Target, a HAD family hydrolase from Sulfolobales: MKYAVWIDGVILKIDLTDILYNIYKGTPITDIPITTETFEDWKELLNIRDEIYLLSPYDEKTTKEIVNKLELNFPFISNNGKTKPSKAPYEELFRRTNWDPLNVITIGSSPLDLLSARFYDSRIKVVCIERFRDCSRYSPYLISKDMSSLINSLRRLRKI

Starting minibinder: SRLRREMERIREEVRRAKSIKDLELIFLEVLLLESRLADAKGEIDSDSPEERFFRYNRIINRIEKSPNPKEKIKRFLRRILRRLRRRYLDSS

This is the structural model for those sequences.
Amino acid sequence: MKYAVWIDGVILKIDLTDILYNIYKGTPITDIPITTETFEDWKELLNIRDEIYLLSPYDEKTTKEIVNKLELNFPFISNNGKTKPSKAPYEELFRRTNWDPLNVITIGSSPLDLLSARFYDSRIKVVCIERFRDCSRYSPYLISKDMSSLINSLRRLRKI
Amino acid sequence: SRLRREMERIREEVRRAKSIKDLELIFLEVLLLESRLADAKGEIDSDSPEERFFRYNRIINRIEKSPNPKEKIKRFLRRILRRLRRRYLDSS
């Protein structure tokens, strides 16, 4: 399997749903809040031995600073003008990687993450971590309460 | 009935919603439901899911600039849900 992991709401302790939706609708918002505060369990993600690409709602400069501070050694897709719920992050991901959407699991915490993936290719499997909200209302491929349970579920499903 | 229960829950969310922000989150939930149901039926020749999202968003943005936007958005979401119920629940 191949993994596309949103940094916000999975690793970074921030919910950008409302702000990014309003930007997507055309509201002139100039500042996206930035944090480097992380969820305590985020490092459980490193138990995934398969390829990981990070997805970031932030521009390249900001994304590099965050990735460097967290010592993340993964490639990433940054915001080049459009981000979730637009399909643009997945268009760039697949252009760079030549991955097959059937072999991709994406990890997010927001309905925007699910929409972004579905707008590109509905065969992408979306895992929703309940960091901020009840994911059951969005019918993702997999729901997890935290990173540890997410990793355990992927092992049971033989995805990792 | 899993679909029937899901649609009833969403209808109740619309009824209980107190803000336009809440209604926008429910709209995203409804869009995800519609996309999933269309995929399950193998419906290919409709608008892409993102094109449908743009079309609905233009309607919501227009409503938000008009009088009584909260009730008008509720009415719009209820109309979408009724259409989905007829197409995917009542048509069997």

The structures and binding changes described here were all predicted by computer, and none was measured.

## Step 1: D90E

The substitution D90E, in binder helix 4, was predicted to weaken binding. Neither side chain held a steady contact with the target, so local contacts did not explain the result. Elsewhere, binder Phe53 left target Pro85, and binder Asn57 lost its hydrogen bond to target Tyr21. The starting sequence remained the working design.

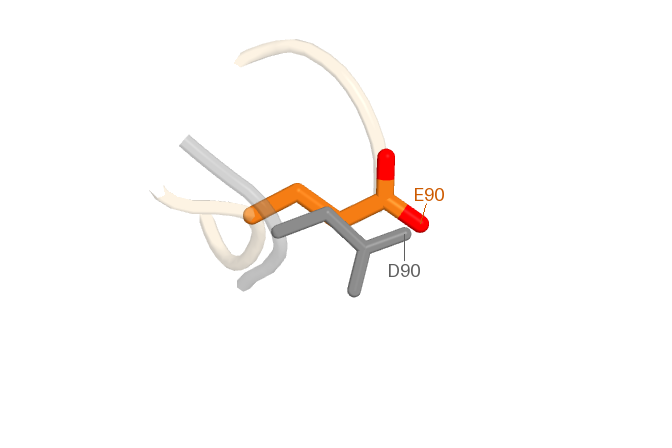
D90E, with no target residue near enough to draw; close-ups show old side chains in gray, new ones in orange and target residues in blue. The close-ups each come from a single predicted structure, whose polar contacts are dashed; only those that persist from model to model count as bonds in the text.

## Step 2: E13D and E29Q

Together, E13D in helix 1 and E29Q in helix 2 were computed to be unfavorable and were discarded. Binder Asp13 kept the salt bridge to target Arg137, and Gln29 packed against target Arg137 and Tyr138 as Glu29 had. Shortening one acid and neutralizing another may have lessened attraction to the arginine, but neither effect was isolated.

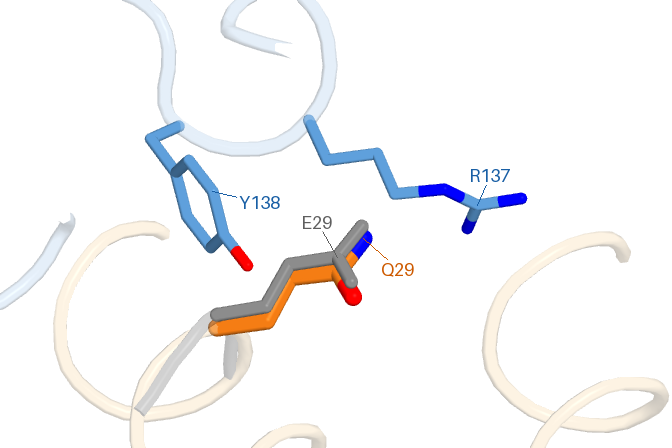
E29Q beside target Arg137 and Tyr138.

## Step 3: N57Y

N57Y, in helix 3, was predicted to destabilize the complex and was not kept. Binder Asn57 had hydrogen-bonded to target Tyr21 and rested against Tyr21 and Lys25. The variant could not be placed reliably on the target, so crowding by the larger ring was only a possible explanation.

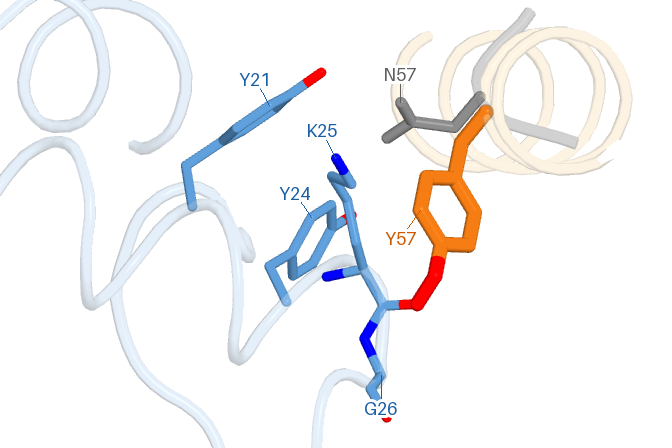
N57Y with target Tyr21, Tyr24, Lys25 and Gly26.

## Step 4: E50Y

With E50Y in helix 3, the binder was predicted to bind far more weakly, and glutamate was retained. Binder Glu50 had formed a hydrogen bond to target Tyr24 while lying against Phe119. The variant's placement was too uncertain to assign contacts, but an aromatic ring may be a poor substitute for a flexible, hydrogen-bonding acid here.

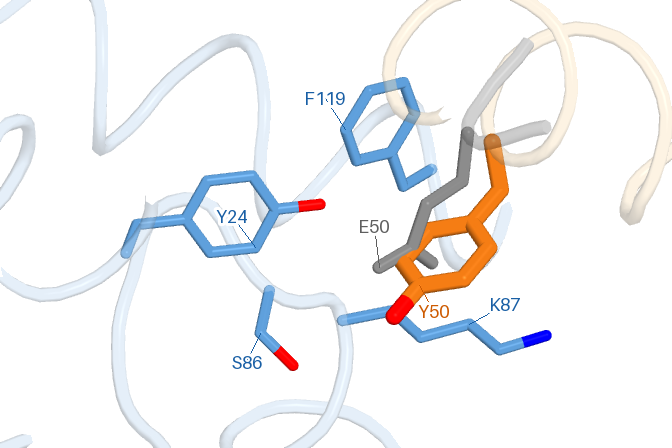
E50Y with target Tyr24, Ser86, Lys87 and Phe119.

## Step 5: F27L

F27L, in helix 2, was computed to be unfavorable and was dropped. Binder Phe27 had packed against target Tyr21, whereas leucine only grazed it, suggesting that the broad ring covered this tyrosine better. The salt bridge from binder Glu64 to target Lys25 also disappeared.

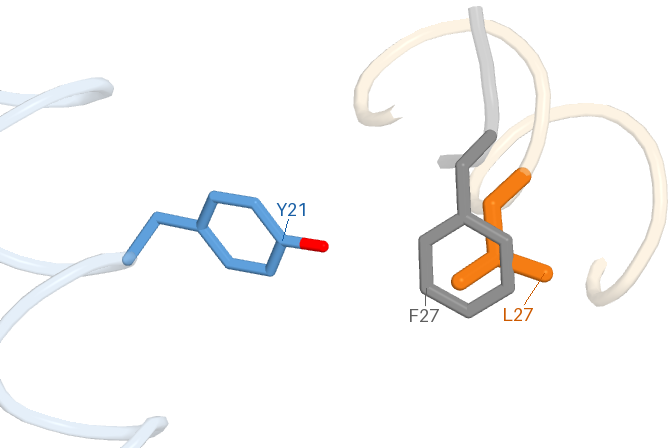
F27L beside target Tyr21.

## Step 6: N57V

The N57V variant was predicted to bind more tightly and became the working design. Valine gave up the asparagine's contact with target Tyr21, including the hydrogen bond, but stayed against Lys25. Binder Leu28 also reached target Leu112. Considered alongside N57Y, this suggested that helix 3 needed a compact side chain here more than a polar one.

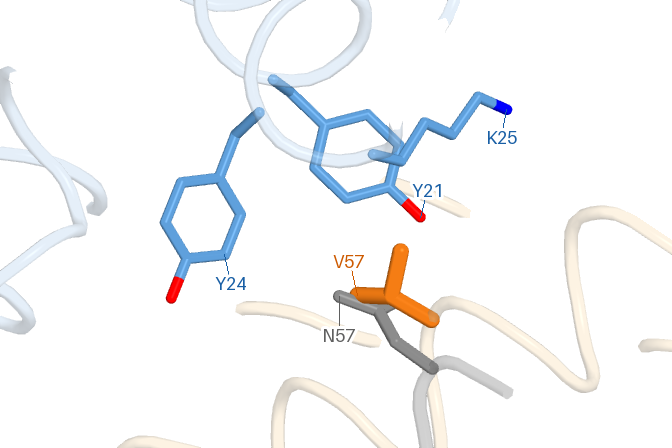
N57V with target Tyr21, Tyr24 and Lys25.

## Step 7: F54Q

F54Q, also in helix 3, was predicted to stabilize the complex and was carried forward. Binder Phe54 had simply leaned on target Tyr24. Glutamine preserved that packing and added a hydrogen bond, probably a better match for a ring bearing a hydroxyl. Elsewhere, binder Glu24 gained a hydrogen bond to target Tyr21 and no longer sat close to the like-charged target Asp18.

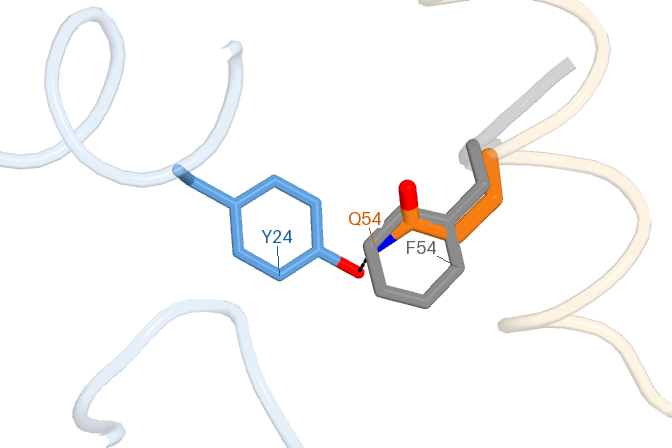
F54Q beside target Tyr24.

## Step 8: E29Q

On its own, E29Q left predicted binding essentially unchanged and was not adopted. In the working design, binder Glu29 formed a salt bridge with target Arg137. Glutamine replaced it with a hydrogen bond and still packed against Arg137 and Tyr138, so the charge appeared dispensable.

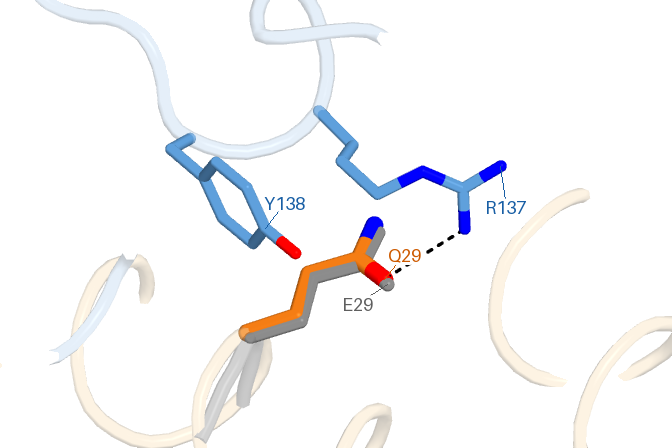
E29Q with target Arg137 and Tyr138.

## Step 9: F27M and E50F

Combining F27M with E50F was predicted to destabilize the complex, and neither was kept. Binder Met27 maintained contact with target Tyr21. Phe50 lay against target Tyr24 and Phe119 but could not make the glutamate's hydrogen bonds to Tyr24 and the Lys87 backbone. That loss was a plausible cause, consistent with E50Y, although a contribution from F27M could not be excluded.

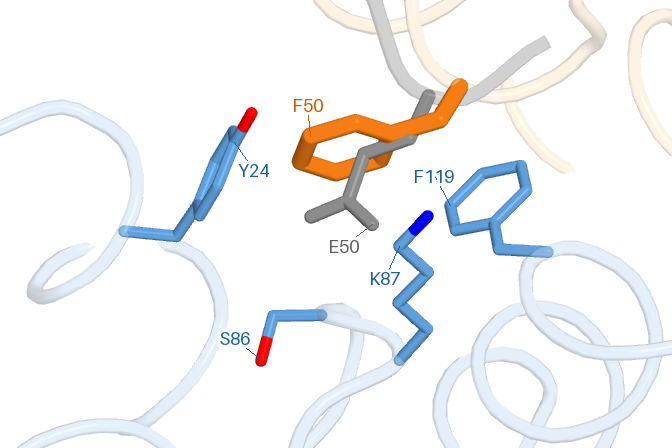
E50F with target Tyr24, Ser86, Lys87 and Phe119.

## Step 10: S35D

S35D, in helix 2, was computed to be roughly neutral, and serine stayed. Binder Ser35 had hydrogen-bonded to target Arg118, while aspartate made only marginal contact. Placing an acid near this arginine did not produce a salt bridge.

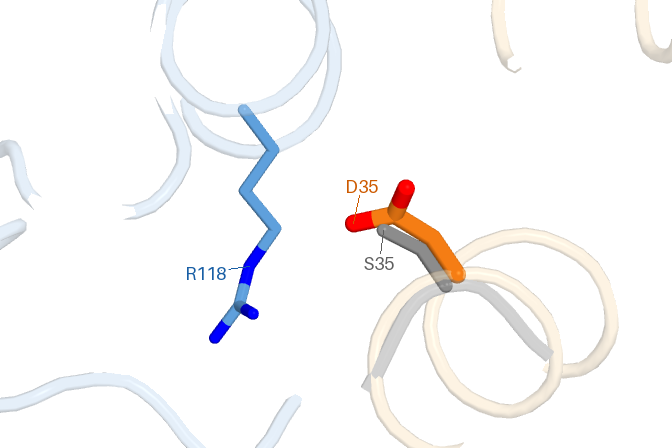
S35D beside target Arg118.

## Step 11: L32Y and I60Y

L32Y in helix 2 and I60Y in helix 3 were together computed to be highly unfavorable and were rejected. Binder Leu32 had nestled among target Pro111, Leu114, Leu115 and Tyr138. Tyrosine lost Pro111 and reached Arg118 instead, while binder Leu28 lost contact with target Leu115. Ile60 had only brushed target Tyr21 and Lys25, and Tyr60 made no lasting contact. A larger, more polar residue may have disrupted the hydrophobic patch, but the two substitutions were not separated.

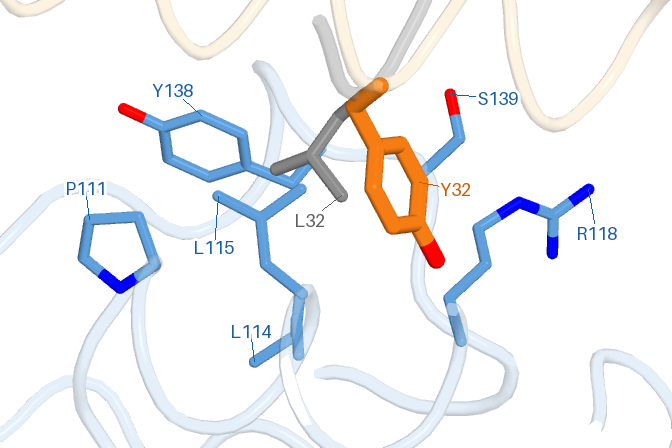
L32Y with target Pro111, Leu114, Leu115, Arg118, Tyr138 and Ser139.

## Step 12: E24N

Predicted binding was about the same with E24N in helix 2, and the working design stood. Asparagine kept binder Glu24's hydrogen bond and packing with target Tyr21, and exchanged the salt bridge to target Lys25 for a hydrogen bond. A neutral polar group apparently sufficed.

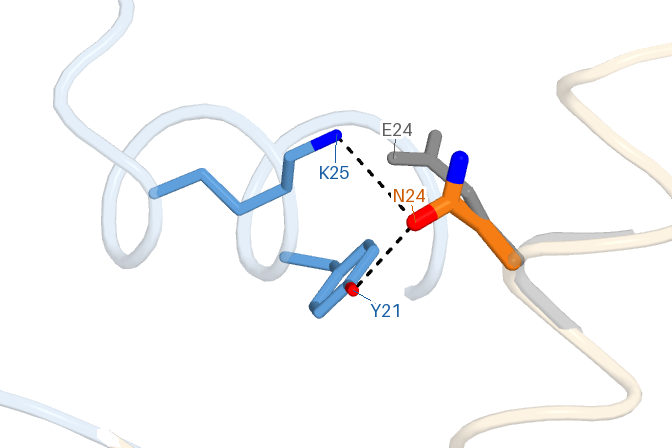
E24N with target Tyr21 and Lys25.

## Step 13: L28A

The L28A variant was predicted to bind more weakly and was set aside. Binder Leu28, in helix 2, had spanned target Tyr21, Pro111, Leu112 and Leu115. With alanine, the binder shifted, leaving this position against Leu115 and Phe119 and breaking the salt bridge from binder Glu13 to target Arg137. The leucine's bulk probably helped seat the helix.

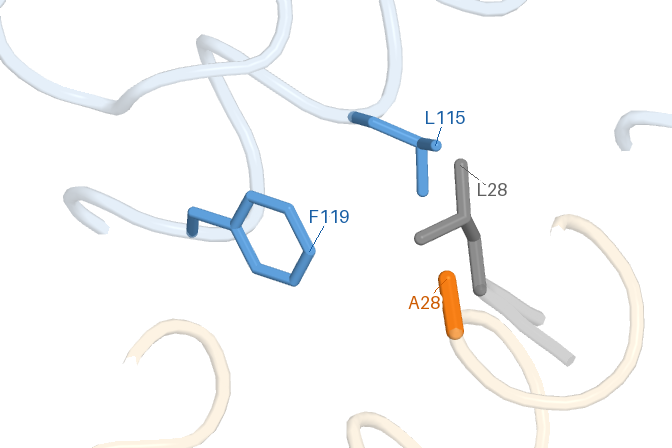
L28A with target Leu115 and Phe119, the old binder overlaid on the new pose.

## Step 14: E29Q and L31I

E29Q paired with L31I, both in helix 2, was computed to be favorable, and both entered the working design. Gln29 again traded the salt bridge to target Arg137 for a hydrogen bond. Binder Leu31 had scarcely reached target Leu115, whereas isoleucine packed against both Leu115 and Phe119. Because E29Q alone had been neutral in the same background, the gain probably came from isoleucine's differently branched shape, though L31I was not tested singly.

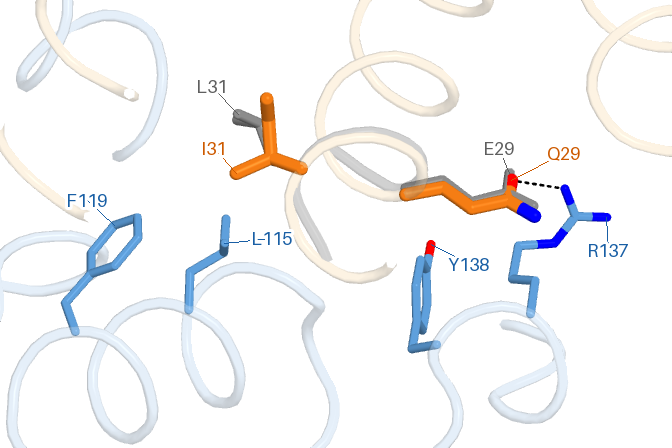
E29Q and L31I with target Leu115, Phe119, Arg137 and Tyr138.

## Step 15: L28W and N61Q

L28W with N61Q made little difference to the predicted stability of the complex, and the pair was not retained. Tryptophan kept binder Leu28's contacts with target Tyr21, Pro111 and Leu115 and added Thr17 and Leu112. In helix 3, Gln61 preserved the asparagine's hydrogen bond to the target Lys25 backbone and also packed against that residue. However, target Tyr21 lost its packing with binder Phe27 and its hydrogen bond with binder Glu24, possibly offsetting these additions.

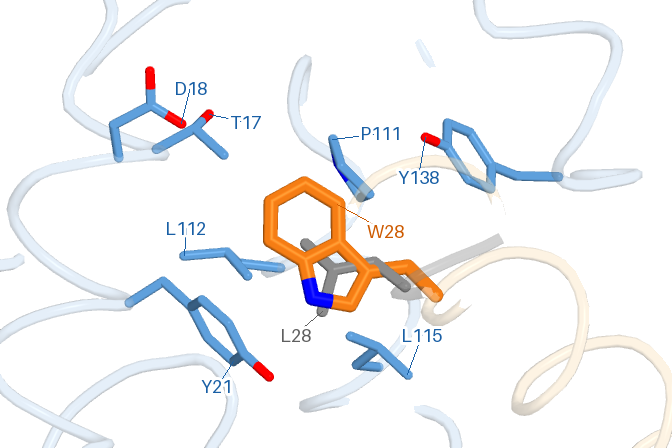
L28W with target Thr17, Asp18, Tyr21, Pro111, Leu112, Leu115 and Tyr138.

## Step 16: L28W

L28W alone was predicted to bind about as tightly as the working design, so leucine remained. The ring made the same wider contacts, and the same interactions with target Tyr21 were lost. Binder Lys21 gained a salt bridge to target Asp18, but binder Glu24 moved near that same acid. Extra bulk seemed to redistribute contacts without a net benefit.

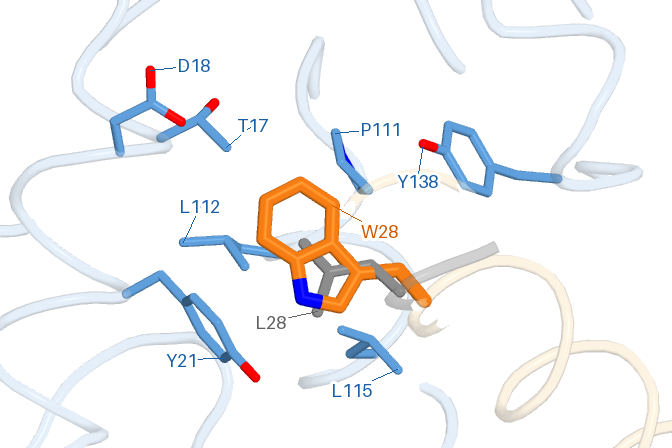
L28W alone, with target Thr17, Asp18, Tyr21, Pro111, Leu112, Leu115 and Tyr138.

## Final design and target preferences

The best design carried E29Q, L31I, F54Q and N57V. It had a confidently modelled interface and was predicted to bind far more tightly than the starting binder.

Final sequence: SRLRREMERIREEVRRAKSIKDLELIFLQVILLESRLADAKGEIDSDSPEERFQRYVRIINRIEKSPNPKEKIKRFLRRILRRLRRRYLDSS

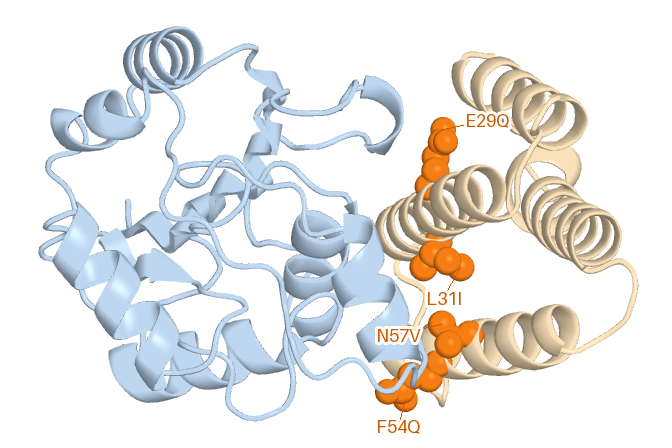
The final complex, with the target in pale blue, the binder in pale orange and the substituted side chains as orange spheres.

The predictions favored a hydrophobic face on binder helix 2, with Leu28, Ile31 and Leu32 covering the target patch around Pro111, Leu115 and Phe119, and Phe27 against target Tyr21. On helix 3, they favored hydrogen-bonding Glu50 and Gln54 beside target Tyr24, and compact Val57 against target Lys25. Binder Glu13, Asp39 and Glu64 paired with target Arg137, Arg118 and Lys25, respectively, although their individual importance was not established. Binder positions 24 and 29 accepted either an acid or an amide.

The predictions argued against shrinking binder residues 27 or 28, against aromatic rings at 50 or 57, and against the tyrosine pair at 32 and 60. Added charge at 35 and added bulk at 28 brought no computed advantage.